A lone cysteine lies among valines and alanines at the target site, in a small nonpolar patch on a helical surface bordered by charged side chains. The target is an HTH GntR-type domain-containing protein from Desulfocapsaceae, possibly just one domain of it, and the binder is a 90-residue minibinder. All structures and binding effects described here are computed, and none has been measured.

Target sequence: MDCMVTKEKKMPSEDLAYAGILKLIYERKFSPGDFLQEEYLSHILGMSRTPINRALSKMNIEGLLERKKKKGCFIPVVTLRDGRKLFTLRAMIEGQVAWEAAQSCTSPLMDRLCEINRQDQKALKDRDDGRYYMANRDFHFLLAESANNRYLERVSKQLFHQASIYIFFYDSFYTSTKKSAIYTPEQHEVILQCIKDRNADAARVAMEEHIIHTMKMFGSVD

Starting binder: MRRRRRQRREKRRLLRELERDMDELIELFGRNRDGIPEFVREEVELANVARQRLRELLRKPGGISLKTWRAIAQALRRRFRDIKDELEES

Folding the sequences together gives this model.
Amino acid sequence: MDCMVTKEKKMPSEDLAYAGILKLIYERKFSPGDFLQEEYLSHILGMSRTPINRALSKMNIEGLLERKKKKGCFIPVVTLRDGRKLFTLRAMIEGQVAWEAAQSCTSPLMDRLCEINRQDQKALKDRDDGRYYMANRDFHFLLAESANNRYLERVSKQLFHQASIYIFFYDSFYTSTKKSAIYTPEQHEVILQCIKDRNADAARVAMEEHIIHTMKMFGSVD
Amino acid sequence: MRRRRRQRREKRRLLRELERDMDELIELFGRNRDGIPEFVREEVELANVARQRLRELLRKPGGISLKTWRAIAQALRRRFRDIKDELEES
Repeated sequence: MDCMVTKEKKMPSEDLAYAGILKLIYERKFSPGDFLQEEYLSHILGMSRTPINRALSKMNIEGLLERKKKKGCFIPVVTLRDGRKLFTLRAMIEGQVAWEAAQSCTSPLMDRLCEINRQDQKALKDRDDGRYYMANRDFHFLLAESANNRYLERVSKQLFHQASIYIFFYDSFYTSTKKSAIYTPEQHEVILQCIKDRNADAARVAMEEHIIHTMKMFGSVD
Repeated sequence: MRRRRRQRREKRRLLRELERDMDELIELFGRNRDGIPEFVREEVELANVARQRLRELLRKPGGISLKTWRAIAQALRRRFRDIKDELEES
């Protein structure tokens, strides 16, 4: 009597919820300190609360969002001082990712990295903030995977998620493009060339410089 | 090959320019020490580490292309200029 046959293939609704919530964040529909209320998100995304809750929990575990007991997930309130500390650590960790990737990256992974960087360049040219963020994340994540070191991969991905708040809310590239040179796809190309050359020490330096440059884009405030 | 010798000389020239830029930063840092924000001091320290790593890269056998070397060196020179501007503003 209560036997329910589920014949229909469900979409990966947690992934859709994640993408939808992320889009709201990088479109700045929320501000630092705002709580991401499940009922509100359910309403505006047209999704049930279950996949919303799962996506929020994933974002919290990843470090993109923080959680307050009994209030839920919120966008972290950050300072530029703490951001410099975060990006300094990120440079050290991702420099090691590049060093190890220079020794372990395969030709198929290199081809995928090059394609991601072309997508990054196109998104930048098109002024598509969402695609630019996603291509940049995909580049760093796939590079971390190519290092073949699961501990390094996990830490570097978590640092990237934490850094994303600074990208979304403090990156002067999207607010002050007239004076800034945008070097990210070119910097990625230098890193990839070092890895193609199997020069681990050069790959480390190129990555460290890339991350520190990104940090400097946030540090020219006030 | 003659191209290789020329490229090595150019790499060394770029390194010497970076060394002079770093020396200037160290001197400015010393003159303004008490008034320098903590984050600027940290930036000078990180820049010095990066410079030291570039010096070691030049000493190693095996290839980094002049194009790649130049791109890294130019990025560091830009960072040194930004730090220099911060030191002069303080």

The binder presents its second and third helices, and the loop between them, to the surface around the target's Cys194. Each step makes one or more replacements in the parent sequence, meaning the best design so far, and is judged against it.

## Step 1: M22A, G63P, I72L, R79M

The binder's Met22, in helix 1, has no steady target contact, and its loop residue Gly63 grazes the target's Asn199. In helix 3, Ile72 rests on the target's Val190 and Ala206, while Arg79 forms a salt bridge with Glu209 and lies against Ile212.

The variant is predicted to bind much more weakly, with no reliable pose from which to read contacts. Methionine cannot keep the salt bridge and proline restricts the loop, but the effects cannot be separated.

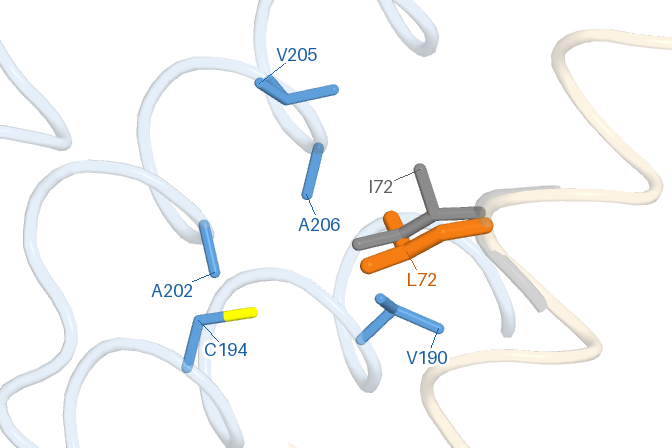
I72L laid onto the parent's pose near Val190, Cys194 and Ala206, with the old side chain gray, the new one orange and target residues blue. Throughout, dashed lines are the polar contacts of just the one model drawn; only those that persist from model to model count as bonds in the text.

## Step 2: E43F, R53N, R78E, E86R

The binder's Glu43 and Glu86 both pair with the target's Lys216. Binder Arg53, in helix 2, touches Val205 and bridges to Glu208, close to the like charge of Arg204. Binder Arg78 has no lasting contact.

Computed binding drops sharply, and the placement becomes uncertain. Lys216 is left without its acidic partners, a plausible cause among several.

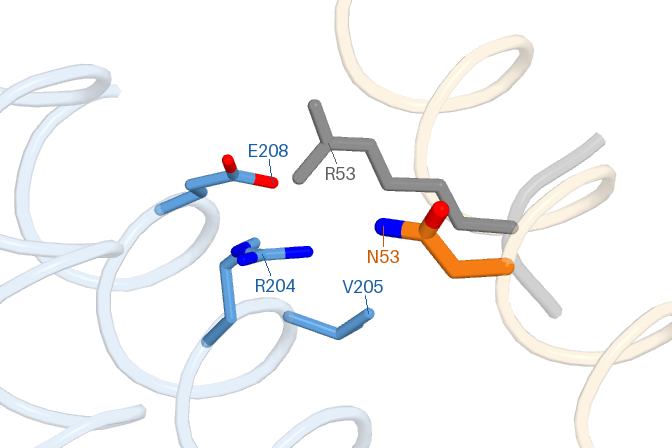
R53N with the target's Arg204, Val205 and Glu208.

## Step 3: I64L

Ile64, in the binder's loop, only brushes the target's Asn199 and Ala202.

This replacement is predicted to impair binding greatly, and no dependable complex emerges. Such light contacts do not explain the result, though isoleucine's branching near the backbone may help shape the loop.

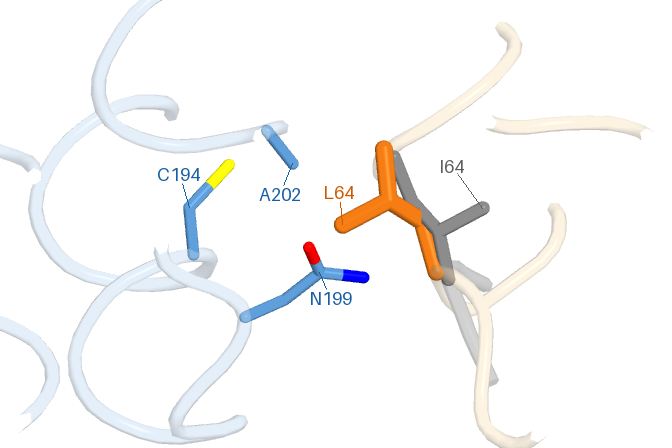
I64L near the target's Cys194, Asn199 and Ala202.

## Step 4: L46D

The binder's Leu46, in helix 2, leans on the target's Thr88.

With aspartate there, the design ranks far worse and has no settled pose. A short, charged side chain is probably costly to shield from water here, and aspartate is also a poor helix former.

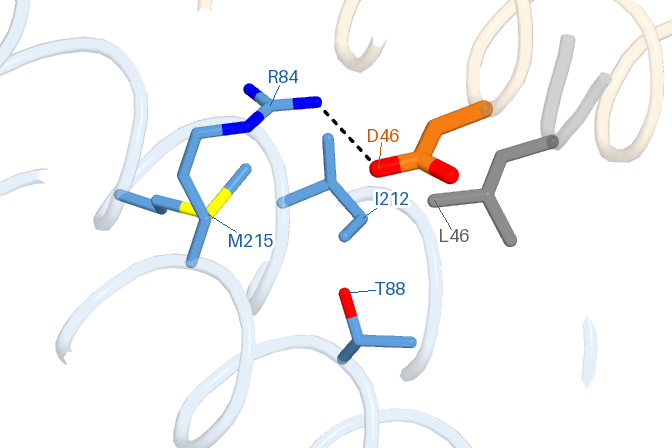
L46D among the target's Arg84, Thr88, Ile212 and Met215.

## Step 5: R53Y, T68I, A71P, A75V

Besides Arg53, with its bridge to the target's Glu208, this step changes a stretch of binder helix 3. Thr68 skims the target's Val190, Gln193 and Cys194, Ala71 sits on Val190, and Ala75 just reaches Glu209.

The combination underperforms badly in silico, and its position on the target is unresolved. Proline inside a helix is a natural suspect, although nothing isolates it.

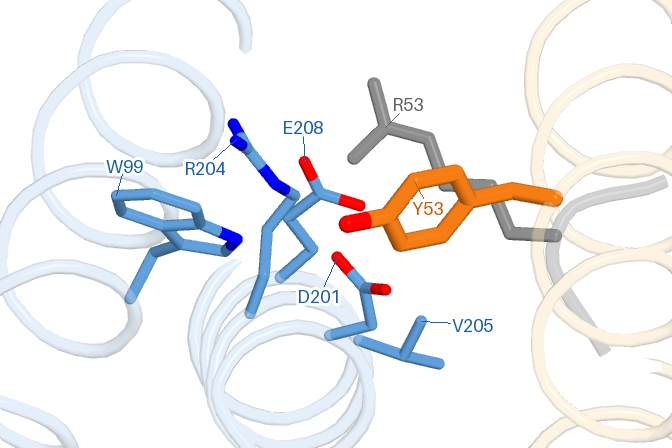
R53Y laid onto the parent's pose, near the target's Arg204, Val205 and Glu208.

## Step 6: K60D

The binder's loop residue Lys60 makes a salt bridge with the target's Asp201.

Reversing its charge is predicted to weaken binding severely. No trustworthy pose remains, but the likely reason is that an attractive pair becomes two neighbouring acids.

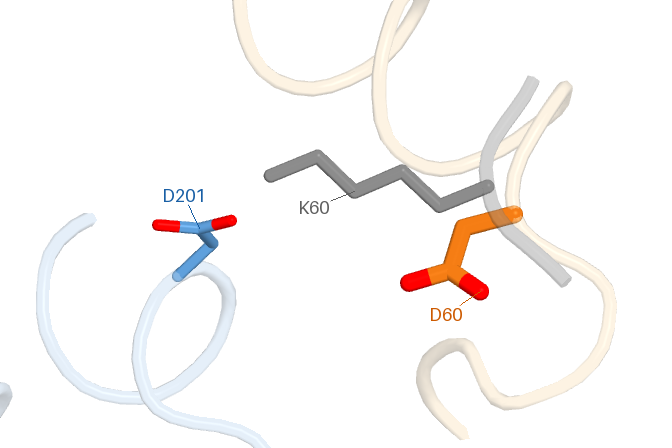
K60D laid onto the parent's pose, with the target's Asp201.

## Step 7: E43A, R53E, I64M, L76Y

In the parent sequence, binder Glu43 and Arg53 pair with the target's Lys216 and Glu208, respectively. Ile64 lightly meets Asn199 and Ala202, and Leu76 lies against Glu209.

The variant ranks far worse, with no clear docking arrangement. The loss of helix 2's salt bridges could be responsible, as could disturbance of the loop or tyrosine's bulk.

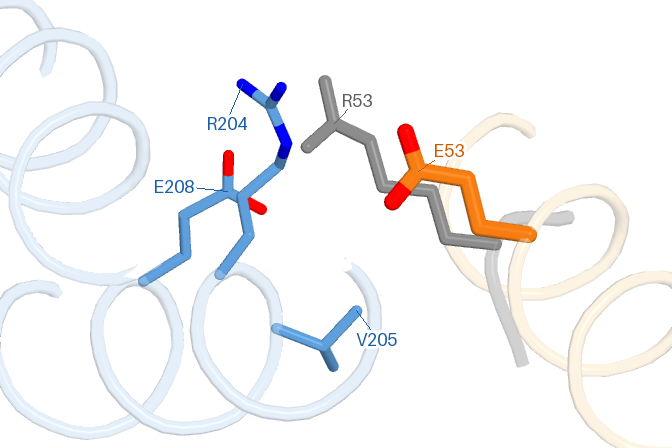
R53E laid onto the parent's pose, beside the target's Arg204, Val205 and Glu208.

## Step 8: R79K

The binder's Arg79 pairs with the target's Glu209 while resting on Ile212.

Computed binding falls steeply with lysine, and the pose is no longer well defined. Positive charge alone seems insufficient. Arginine's longer reach and flat guanidinium group may let it serve both target residues at once.

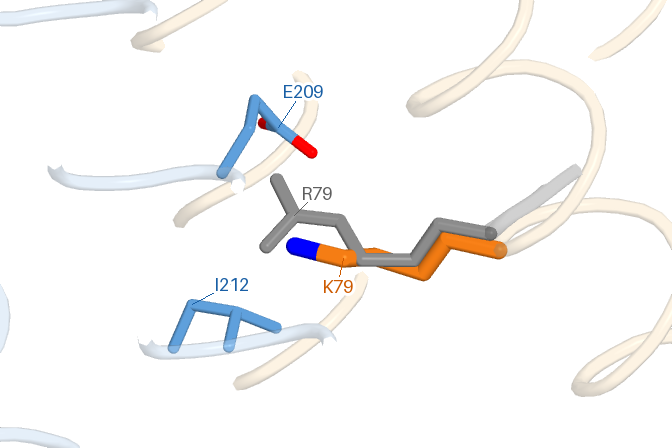
R79K laid onto the parent's pose, with the target's Glu209 and Ile212.

## Step 9: L46F, L57P, L76Y, E86K

The binder's Leu46 contacts the target's Thr88, Leu57 covers Asp201 and Ala202, Leu76 meets Glu209, and Glu86 pairs with Lys216.

Together these replacements are predicted to impair binding heavily, leaving no credible pose. Proline may distort helix 2 and the new lysine may repel Lys216, but their shares are unknown.

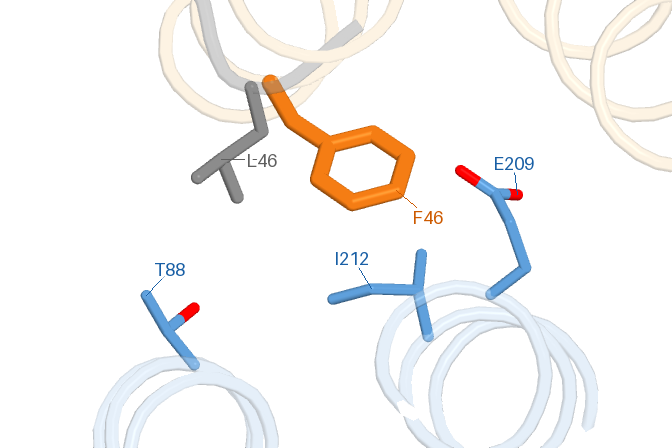
L46F laid onto the parent's pose, near the target's Thr88, Glu209 and Ile212.

## Step 10: L57R, A75R, L76K, R79K

Binder Leu57 sits over the target's Asp201 and Ala202. Binder Ala75, Leu76 and Arg79 gather around Glu209, with a glancing touch, a packing contact and a salt bridge, respectively.

The design underperforms by a wide margin in silico and cannot be placed with confidence. Basic side chains might seem suited to these acids, but they may crowd one another, and the set includes R79K, which is damaging alone.

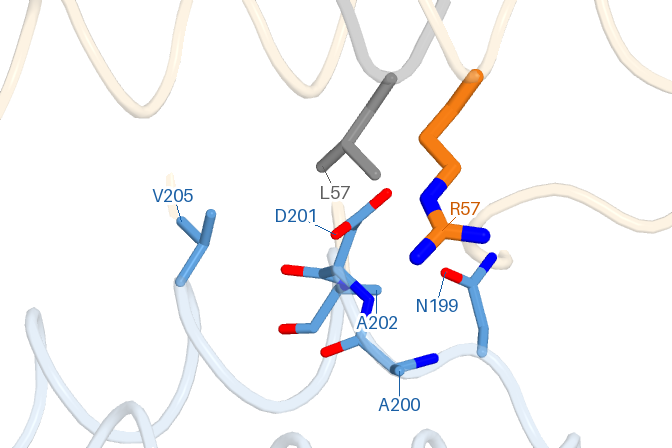
L57R laid onto the parent's pose, near the target's Asp201, Ala202 and Val205.

## Step 11: R78A

Arg78, in binder helix 3, makes no persistent contact with the target.

The alanine variant ranks worse, though by less than the preceding variants, and its pose is unreliable. The contacts offer no explanation.

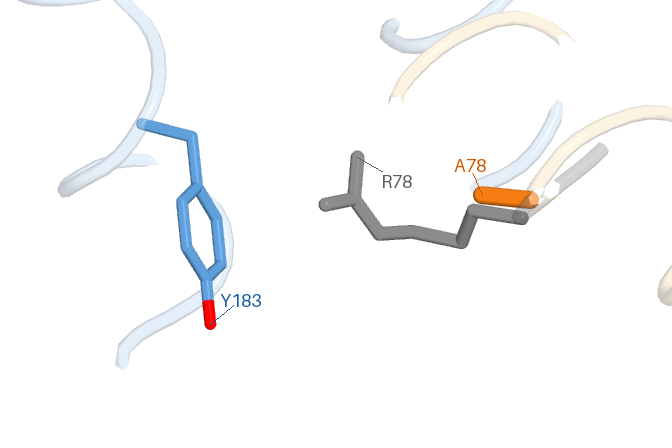
R78A with the target's Tyr183.

## Step 12: K60N, R79K, D82E, E86G

The binder's Lys60, Arg79 and Glu86 form salt bridges with the target's Asp201, Glu209 and Lys216, respectively. Binder Asp82 also lies against Lys216.

Computed binding goes down a long way, and no convincing complex forms. R79K could account for this alone, so little can be concluded about its companions.

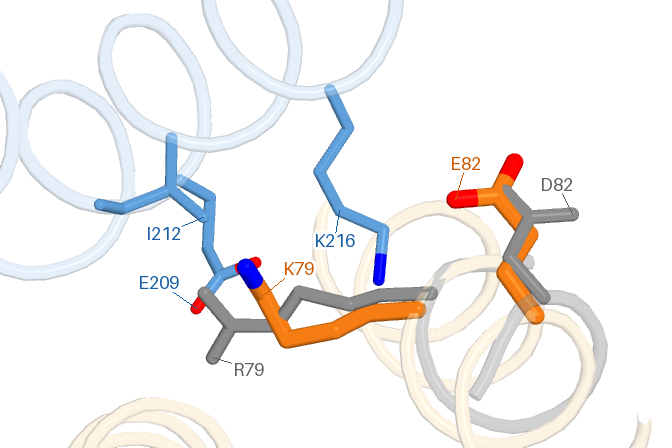
R79K and D82E with the target's Glu209, Ile212 and Lys216.

## Step 13: R53Y, L57V, I72V, R78N

Binder Arg53 engages the target's Val205 and Glu208, Leu57 contacts Asp201 and Ala202, and Ile72 contacts Val190 and Ala206. Arg78 has no steady partner.

This variant is predicted to bind far more weakly, with its pose in doubt. It gives up a salt bridge and shortens two nonpolar side chains, and no single replacement can be blamed. The starting design remains the parent sequence.

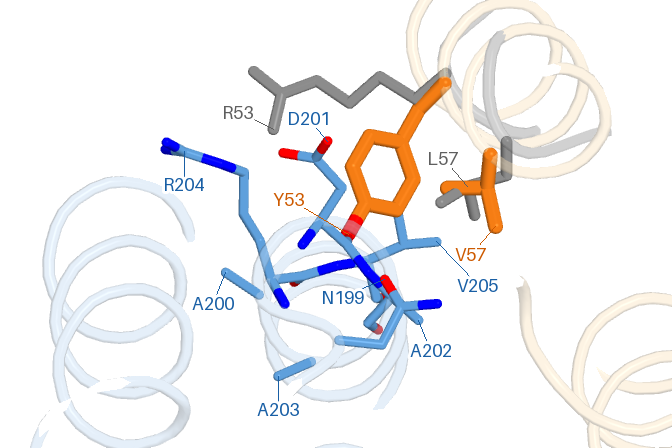
R53Y and L57V laid onto the parent's pose, near the target's Asp201, Ala202, Arg204 and Val205.

## Step 14: L57V

Here the binder's Leu57, which rests on the target's Asp201 and Ala202, is shortened with no other change.

The replacement is predicted to improve binding greatly and is carried into the new parent sequence. Val57 keeps the same partners, while binder Leu54 and Ile72 gain contact with the target's Val205. The smaller side chain probably lets both helices settle closer to the nonpolar patch. In step 13, the accompanying replacements apparently masked this benefit.

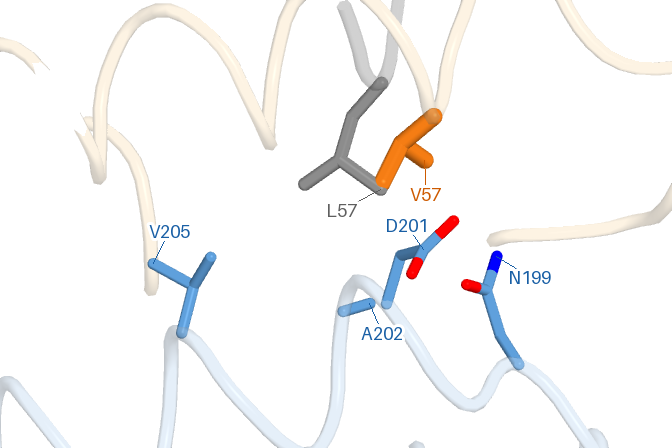
L57V with the target's Asn199, Asp201, Ala202 and Val205.

## Step 15: R53E

In the Val57 parent sequence, binder Arg53 lies against the target's Arg204 and Val205, close to the former's positive charge.

Computed binding goes down with glutamate, so Arg53 stays. Glu53 still touches Val205 but now sits near the target's Glu208, seemingly trading one repulsion for another. Elsewhere, binder Ala71 loses Val190. Leu46 gains Thr88, Leu76 gains Glu209 and Gly63 makes a backbone hydrogen bond to Asn199, but these additions do not compensate.

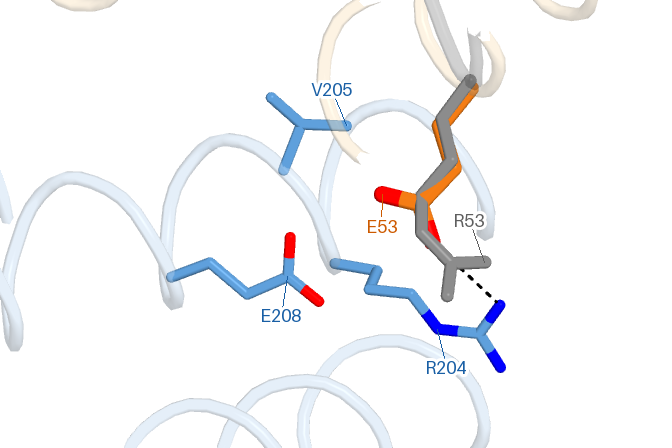
R53E with the target's Arg204, Val205 and Glu208.

## Step 16: F39H, L46H, A50R, A75M

Binder Phe39 rests on the target's Arg84, and Leu46 has no steady contact in this parent sequence. Ala50 only grazes Val205 and Glu209, and Ala75 grazes Glu209.

The variant is predicted to bind more tightly, and the whole set is kept. Arg50 lies across the target's Val205 and forms salt bridges with Glu208 and Glu209, while Met75 reaches Gln187, Ala206 and Glu209. His39 retains Arg84, and His46 brushes Thr88. Binder Leu76 gains contact with Glu209, and Ile72 loses Val205 and Ala206. Long side chains filling the space beside the former alanines are a plausible reason, though no replacement is tested separately.

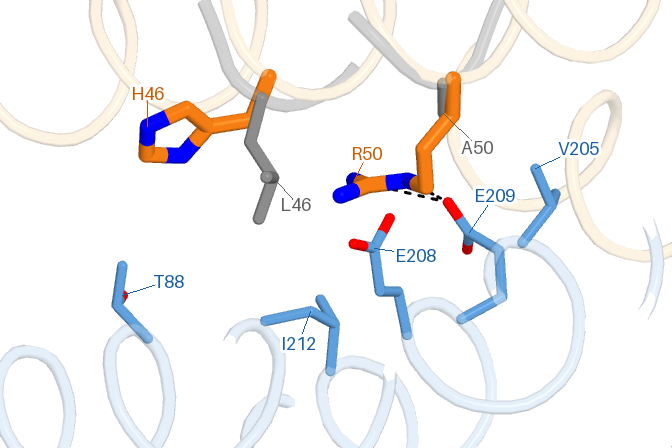
A50R and L46H with the target's Thr88, Val205, Glu208, Glu209 and Ile212.

## The resulting design

The best design overall combines L57V with F39H, L46H, A50R and A75M. It ranks far better than the start, and its modelled interface is confident.

Final binder: MRRRRRQRREKRRLLRELERDMDELIELFGRNRDGIPEHVREEVEHANVRRQRLREVLRKPGGISLKTWRAIAQMLRRRFRDIKDELEES

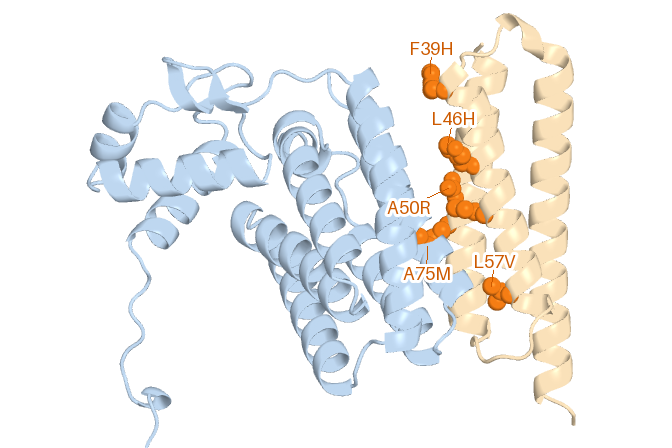
The whole final complex, with the target pale blue, the binder pale orange and the side chains that differ from the start as orange spheres.

## What this target wants

The predictions favor close nonpolar packing over the target's Val190, Cys194, Ala202, Val205 and Ala206. Compact valine at binder position 57 gives the clearest gain, with Leu54, Ala71 and Ile72 covering the patch alongside it. Met75 extends that coverage, though it is supported only as part of a group.

Around the patch, the models favor complementary charges: binder Lys60 for the target's Asp201, and Arg50, Arg53 and Arg79 for Glu208 and Glu209. Position 79 prefers arginine even over lysine. Binder Glu43 and Glu86 pair with Lys216, but their individual value is untested.

The predictions argue against acids at binder positions 46, 53 and 60, and prolines in the contacting helices appear only in variants that rank far worse. They also favor keeping Ile64 and Arg78, whose importance their sparse contacts would not suggest.